Redesigning a nanobody against a MoaD/ThiS family protein

The target is a MoaD/ThiS family protein from Bacillota: MEPIKVSVRGHVIKYFPGEQERFEFVSEGPISILDMLKALSVDPLLIMMVNVNGVKQPKTAMLQPGDDVLLFSPPAGG

The starting binder is a nanobody, numbered sequentially along its chain: EVQLVESGGGVVQPGGSLRLSCVASRIIIGGNPMAWYRQTPGNQRDWLATITRVGLKAYADSVKGRFTVSRDNAKNTVYLQMNSLRPEDTALYYCRDEDNGYWGQGTLVTVSS

In silico complex, binder last:
């Protein structure tokens, strides 16, 4: 199964597995960004912007195996 | 008392494979995120892989394509399949219950000619 390649920017890095800026996430099929975050025990409200394969997407977007996803959260705000 | 016990370590040549096991007692781990870490002398423990509560998996970039984490809930056991081993993989390997923070004592893997 081809992994989803995850990149994380900003202060939220510490909430992801191993506190890694980059890691691979494996699911058996398509998964929404929200469901991926839930599986990783990351509060979706911490993530402000998402890019999938270089294109901005909502957090409800579906990820496919092999996708590149960038999760971004500038300084925390209300 | 909760215990996590790793086993399966040993000496293997570069390019070889090993399967590590982590058996839990006094706690049911099938619903918990479980992770594997490794440590070399003088360094902090490095995260390698996590199997999530729902069975989805995450891997450090350094082990992509070579290591696979899995779980057998009937045996209360988590596994790490390590393929294409390199000398740099020589380390003490630990499993961890990420919800509760329990660590095992570790199992030694040596990759050497």

Every structure and outcome here is computed, and none has been measured.

The first design makes the substitution Val54Thr in the binder's CDR2 loop, where valine only grazes the target's Ala39. As a result, predicted affinity rises, and this becomes the running best. Threonine makes no lasting contact with the target, so contacts do not explain the gain. A polar side chain of similar size may simply suit the edge of the interface.

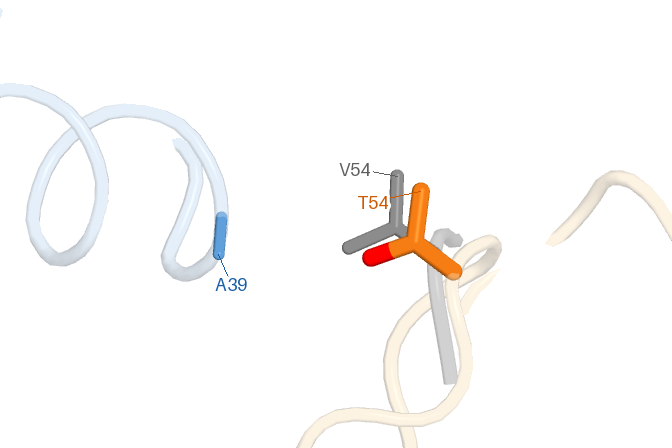
Val54Thr beside target Ala39, with the old side chain gray, the new one orange and the target's residues blue. Only one of the repeated predictions is pictured each time, with dashes for its possible hydrogen bonds; a bond that most other predictions lack is treated as absent in the text.

Lys57Tyr/Ala58Leu changes two CDR2 neighbors. Lys57 forms a backbone-to-backbone hydrogen bond with target Val26, and Ala58 rests against target Phe23. Relative to the running best, the pair makes a far poorer predicted binder. Tyr57 keeps the backbone bond, touches target Val26 and hydrogen bonds to Glu28, while Leu58 extends to target Phe25 and Leu40. Elsewhere, binder Leu56 gains contacts, but Thr52 and Tyr59 lose theirs with target Ala39 and Val26, respectively. The added bulk probably shifts how the loop sits.

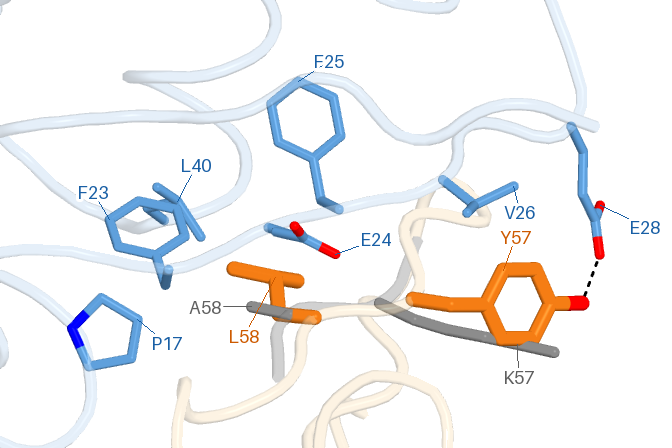
Lys57Tyr/Ala58Leu with target Phe23, Phe25, Val26, Glu28 and Leu40.

Leu56Trp/Ala58Tyr puts aromatic rings in place of the leucine lying against target Phe25 and Ser27 and the alanine beside target Phe23. Due to these substitutions, the modelled interaction is badly undermined. The binder can no longer be placed reliably on the target, perhaps because the rings need more room than this close approach allows.

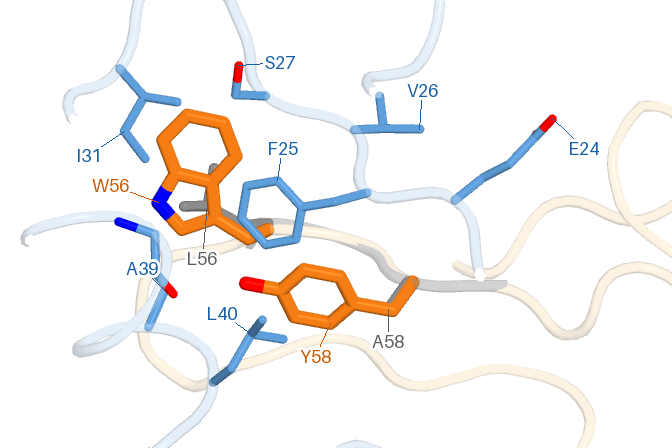
Leu56Trp/Ala58Tyr laid onto the earlier design's pose, near target Phe25, Ser27, Ile31 and Leu40.

Leu56Ser/Tyr59Trp shrinks that same leucine and enlarges CDR2's Tyr59, which touches target Val26 and shares a backbone hydrogen bond with target Glu24. The result is a gain in computed affinity, and both substitutions are carried forward. Ser56 still meets target Phe25 and Ser27. Trp59 keeps the backbone bond, adds another hydrogen bond to Glu24 and spreads over target Pro3, Glu24 and Val26, while binder Lys57 now also leans on Val26. The broad indole ring plausibly covers this strand better, though its effect cannot be separated from the serine's.

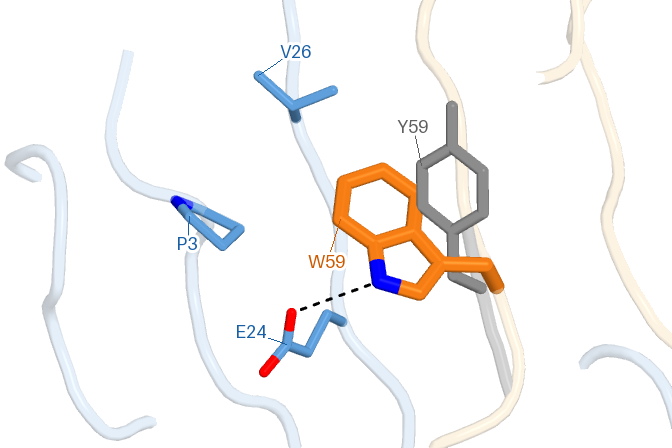
Tyr59Trp with target Pro3, Glu24 and Val26.

Ser56Gly/Ala58Leu removes the side chain beside target Phe25 and Ser27 and enlarges the one at target Phe23. Compared with the running best, this is predicted to be a much poorer binder. Gly56 only skims the strand, whereas Leu58 contacts target Pro17, Phe23, Phe25 and Leu40, and binder Asp99 gains a hydrogen bond to target Ser41. Glycine may loosen the loop, and leucine may crowd the site despite its well-matched hydrophobic chemistry.

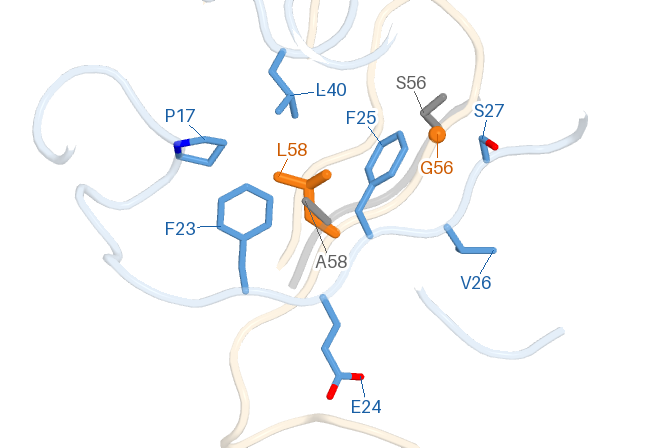
Ser56Gly/Ala58Leu with target Pro17, Phe23, Phe25, Ser27 and Leu40.

Thr52Val/Ala58Asn replaces the CDR2 threonine that sits against Ala39, in a target helix, along with the alanine at target Phe23. With these changes, the predicted interaction is severely weakened. No dependable binding arrangement emerges. Asparagine's polar amide may be ill suited to hydrophobic surroundings, and losing the threonine hydroxyl could matter too.

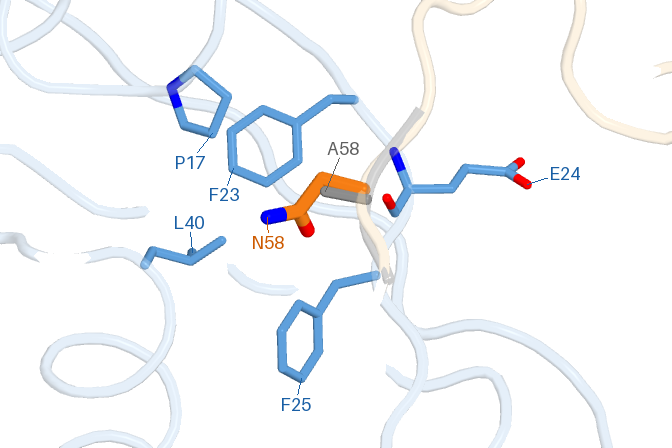
Ala58Asn laid onto the earlier design's pose, near target Pro17, Phe23, Phe25 and Leu40.

Pro33Ile/Trp59Tyr changes a CDR1 proline with no stable target contact and restores tyrosine where tryptophan covers target Pro3, Glu24 and Val26. As a result, predicted affinity is lost. Ile33 just brushes target Ala39, Leu40 and Ser41. Tyr59 keeps the backbone bond and the Val26 contact but gives up tryptophan's other interactions, and binder Lys57 stops leaning on Val26. The smaller ring seems the likelier cause.

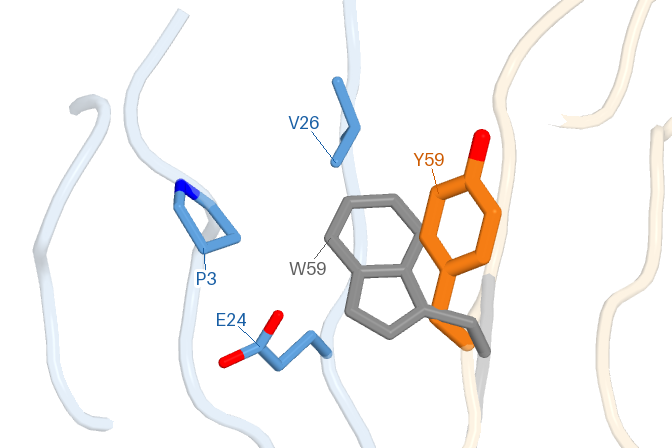
Trp59Tyr with target Pro3, Glu24 and Val26.

Ser56Tyr/Lys57Asp alters the two binder residues that run along target Phe25, Val26 and Ser27. Relative to the running best, the nanobody is expected to bind far more poorly. Its position on the target becomes uncertain. Aspartate reverses the charge near target Glu24 and Glu28, which could cause repulsion, and the tyrosine may be hard to accommodate.

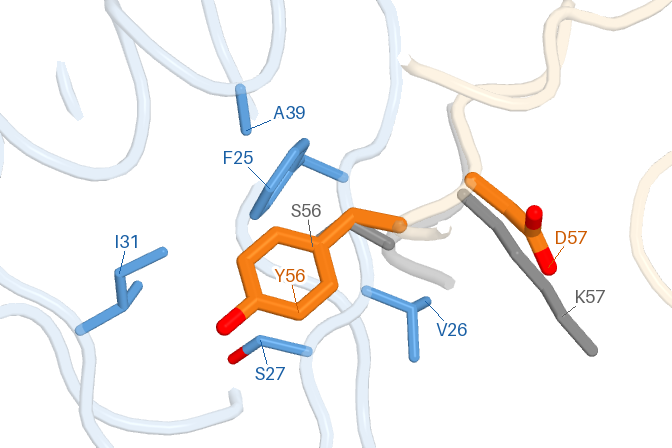
Ser56Tyr/Lys57Asp with target Phe25, Val26, Ser27, Ile31 and Ala39.

Lys57Leu changes only the lysine, which both touches target Val26 and bonds to its backbone. Due to this substitution, the computed interaction is undermined. Leucine preserves the backbone bond but loses the packing against Val26. It also lacks lysine's positive charge, which may be useful beside this acidic stretch of the target.

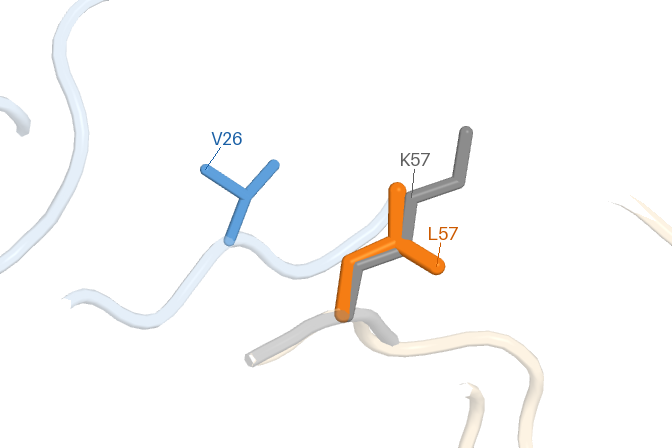
Lys57Leu beside target Val26.

Pro33Ile/Gly55Arg changes one residue in CDR1 and one in CDR2, neither in regular contact with the target. Predicted affinity is gained as a result, and this design becomes the running best. Ile33 again lightly touches target Ala39, Leu40 and Ser41, while Arg55 lies against target Glu28. A long, positive side chain should suit that glutamate, although no salt bridge appears and either substitution could contribute.

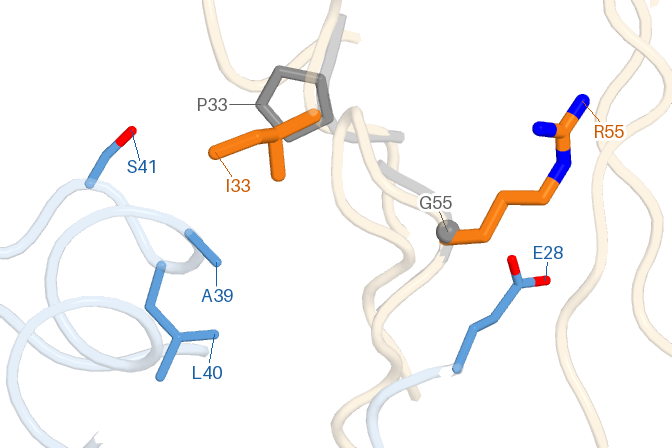
Pro33Ile/Gly55Arg with target Glu28, Ala39, Leu40 and Ser41.

Ala58Trp, on its own, swaps the methyl group facing target Phe23 for the largest side chain. Against the running best, it makes a far poorer predicted binder. The complex has no trustworthy geometry. Here the loss belongs to position 58 alone, and a reasonable inference is that this residue must be small for its neighbors, Lys57 and Trp59, to reach the target's backbone.

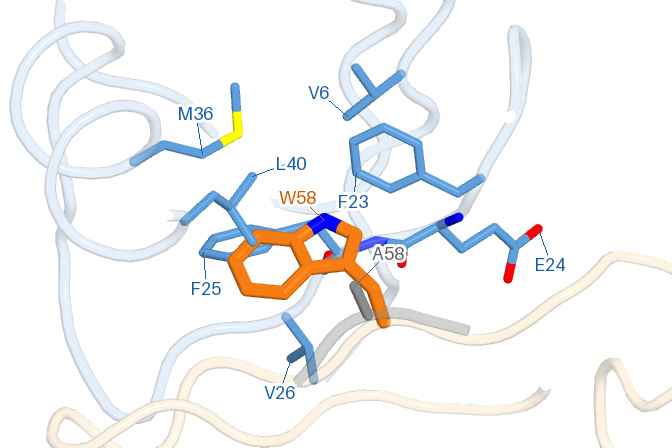
Ala58Trp laid onto the earlier design's pose, among target Val6, Phe23, Phe25, Met36 and Leu40.

Thr52Val/Lys57Phe puts hydrophobic residues in place of the threonine at target Ala39 and the lysine at target Val26. Owing to the pair, the modelled interaction is greatly weakened. The binder finds no well-defined placement, so new contacts cannot be read. Losing the lysine's charge may again play a part, but the valine's share is unknown.

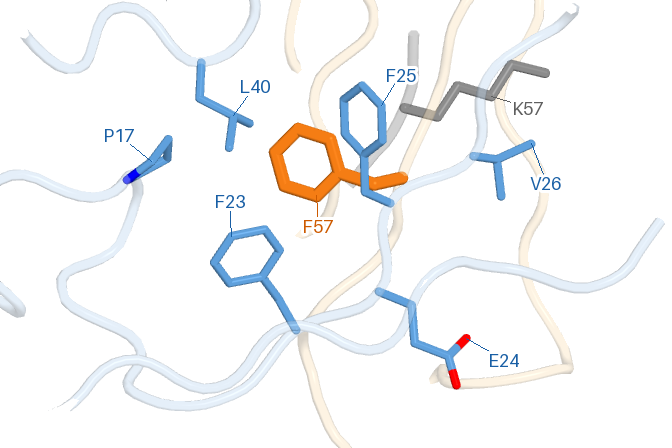
Lys57Phe with target Phe23, Glu24, Phe25 and Val26.

Lys57Ile/Ala58Ile places isoleucines at the positions touching target Val26 and Phe23. As a result, predicted affinity falls sharply. The binding mode is unresolved. Isoleucine generally favors strand conformations, but here it removes both a positive charge and a small side chain, which probably matter more.

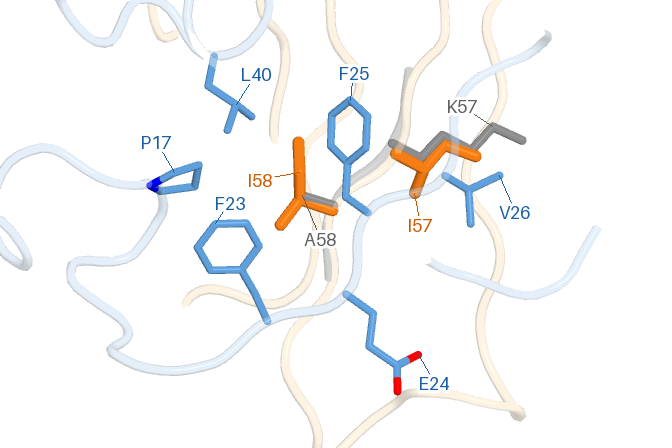
Lys57Ile/Ala58Ile with target Pro17, Phe23, Phe25, Val26 and Leu40.

Arg55Leu/Ala58Asn replaces the arginine beside target Glu28 and the alanine beside target Phe23. Relative to the running best, this makes a much weaker binder in the prediction. No convincing complex forms. Both designs containing Asn58 fare alike, which fits a site with little room for an amide, though losing the arginine may add to the cost.

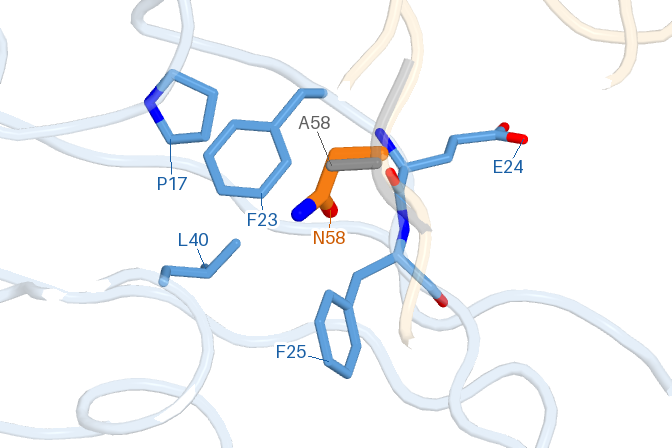
Ala58Asn superimposed on the earlier design's pose, with target Pro17, Phe23, Phe25 and Leu40.

Ile33Met changes the CDR1 residue at the fringe of target Ala39, Leu40 and Ser41. With this substitution, the predicted interaction is essentially undisturbed, and the running best keeps Ile33. The flexible methionine settles against Leu40, but a hydrogen bond between binder Arg53 and target Ser41 disappears. The two effects may roughly cancel.

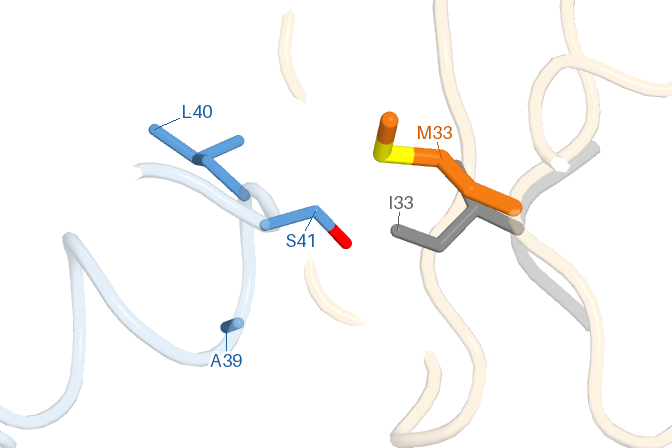
Ile33Met with target Ala39, Leu40 and Ser41.

Lys57Met exchanges the lysine at target Val26 for an uncharged side chain of similar shape. As a result, computed affinity drops. Methionine retains both the backbone bond and the packing against Val26, so the contacts do not account for the loss. That strengthens the inference that lysine's charge matters, perhaps through longer-range attraction to the target's glutamates.

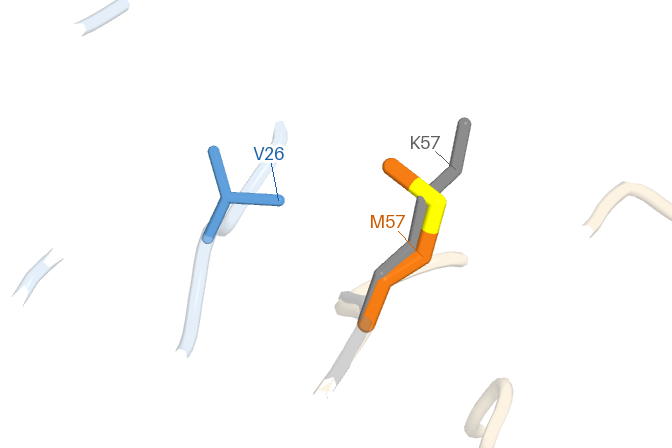
Lys57Met beside target Val26.

Thr52Tyr/Trp59Lys adds a ring at the position touching target Ala39 and removes the one covering target Pro3, Glu24 and Val26. Compared with the running best, the design is a poorer predicted binder. Tyr52 reaches target Leu40 as well as Ala39, and binder Ala58 picks up target Pro17. However, Lys59 keeps only the backbone bond, and binder Ser56 and Lys57 lose their packing against target Ser27 and Val26. The gains near the helix apparently cannot offset a looser fit along the strand.

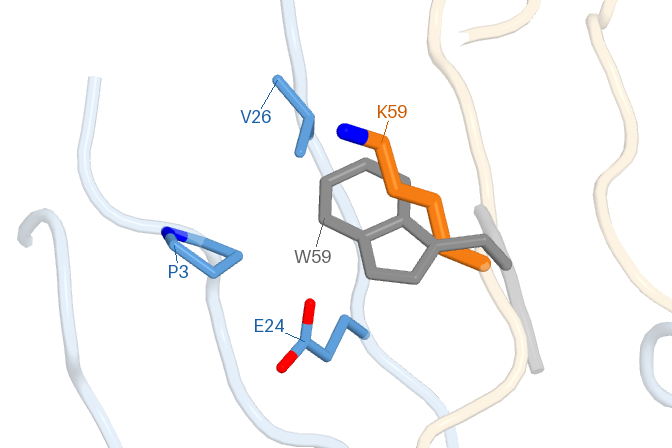
Trp59Lys with target Pro3, Glu24 and Val26.

Thr50Phe/Arg55Asn changes a CDR2 threonine in glancing contact with target Pro17 and the arginine at target Glu28. Due to these substitutions, the modelled interaction is strongly undermined. Phe50 presses against target Pro17 and Leu40, and Asn55 still touches Glu28, so the contacts offer no clear explanation. Crowding by the ring and the loss of positive charge are both possible.

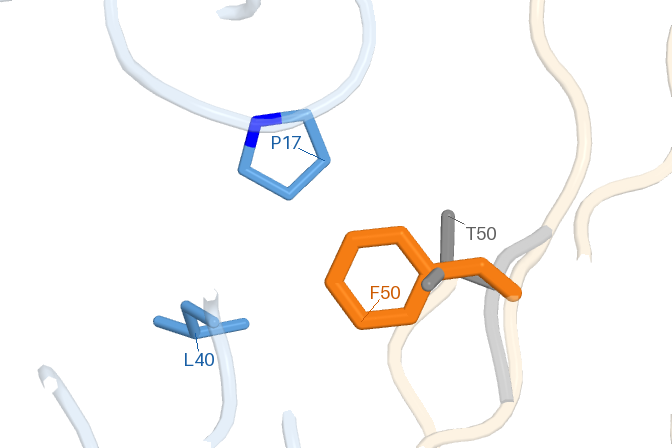
Thr50Phe with target Pro17 and Leu40.

Thr52Asn/Trp59Tyr replaces the threonine against target Ala39 and the tryptophan over target Pro3, Glu24 and Val26. The result is a large loss of predicted affinity. The binder's orientation is left in doubt. Tyrosine probably covers less of the strand, as before, and asparagine may fit poorly against Ala39's methyl group.

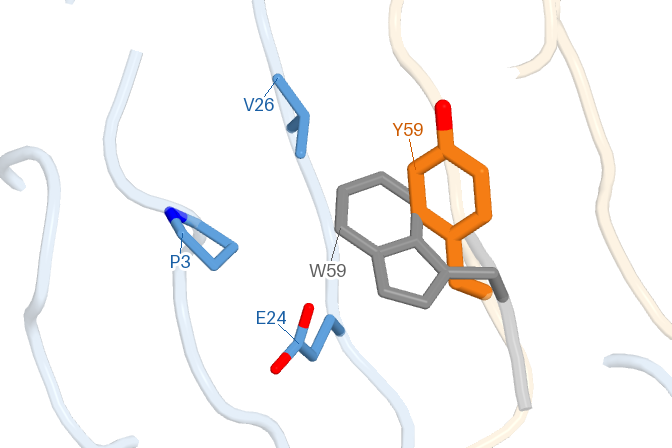
Trp59Tyr beside target Pro3, Glu24 and Val26.

The best design overall carries Pro33Ile/Val54Thr/Gly55Arg/Leu56Ser/Tyr59Trp. It is predicted to bind far better than the start, and its interface is modelled with confidence.

Its sequence is: EVQLVESGGGVVQPGGSLRLSCVASRIIIGGNIMAWYRQTPGNQRDWLATITRTRSKAWADSVKGRFTVSRDNAKNTVYLQMNSLRPEDTALYYCRDEDNGYWGQGTLVTVSS

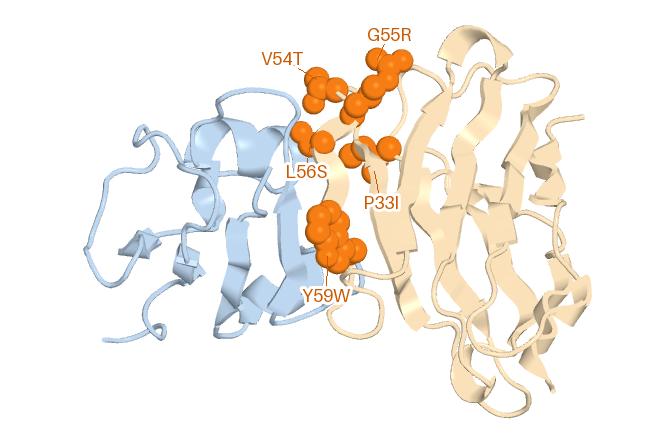
The whole final complex, with the target pale blue, the binder pale orange and the side chains that differ from the start as orange spheres.

The predictions favor a binder whose CDR2 lies along the target's strand, with backbone hydrogen bonds from binder positions 57 and 59 to target Val26 and Glu24. They prefer lysine at 57, probably for its charge, a small alanine at 58 against target Phe23, and a broad tryptophan at 59 over target Pro3, Glu24 and Val26. Two framework residues, never varied, add to this core: Trp47 contacts target Pro17, Gly18, Gln20 and Phe23, and Lys64 forms a salt bridge with target Glu24. Binder Asp61 leaves a like charge near that glutamate, with untested effect.

Around the core, the favored binder has Thr52 against target Ala39, Arg53 hydrogen bonded to target Ser41 and a positive Arg55 beside target Glu28. Small polar residues serve at 54 and 56, and isoleucine and methionine do about equally well at 33.

Above all, the predictions argue against enlarging Ala58: every design that does so fares far worse, although only tryptophan is tried alone. They also disfavor removing the charge at 57 and, on the evidence of paired substitutions, replacing Thr52, Arg55 or Trp59 or putting a large ring at 50. On this target, extra hydrophobic contacts appear to be worth less than a close fit along the strand and positive charge near its glutamates.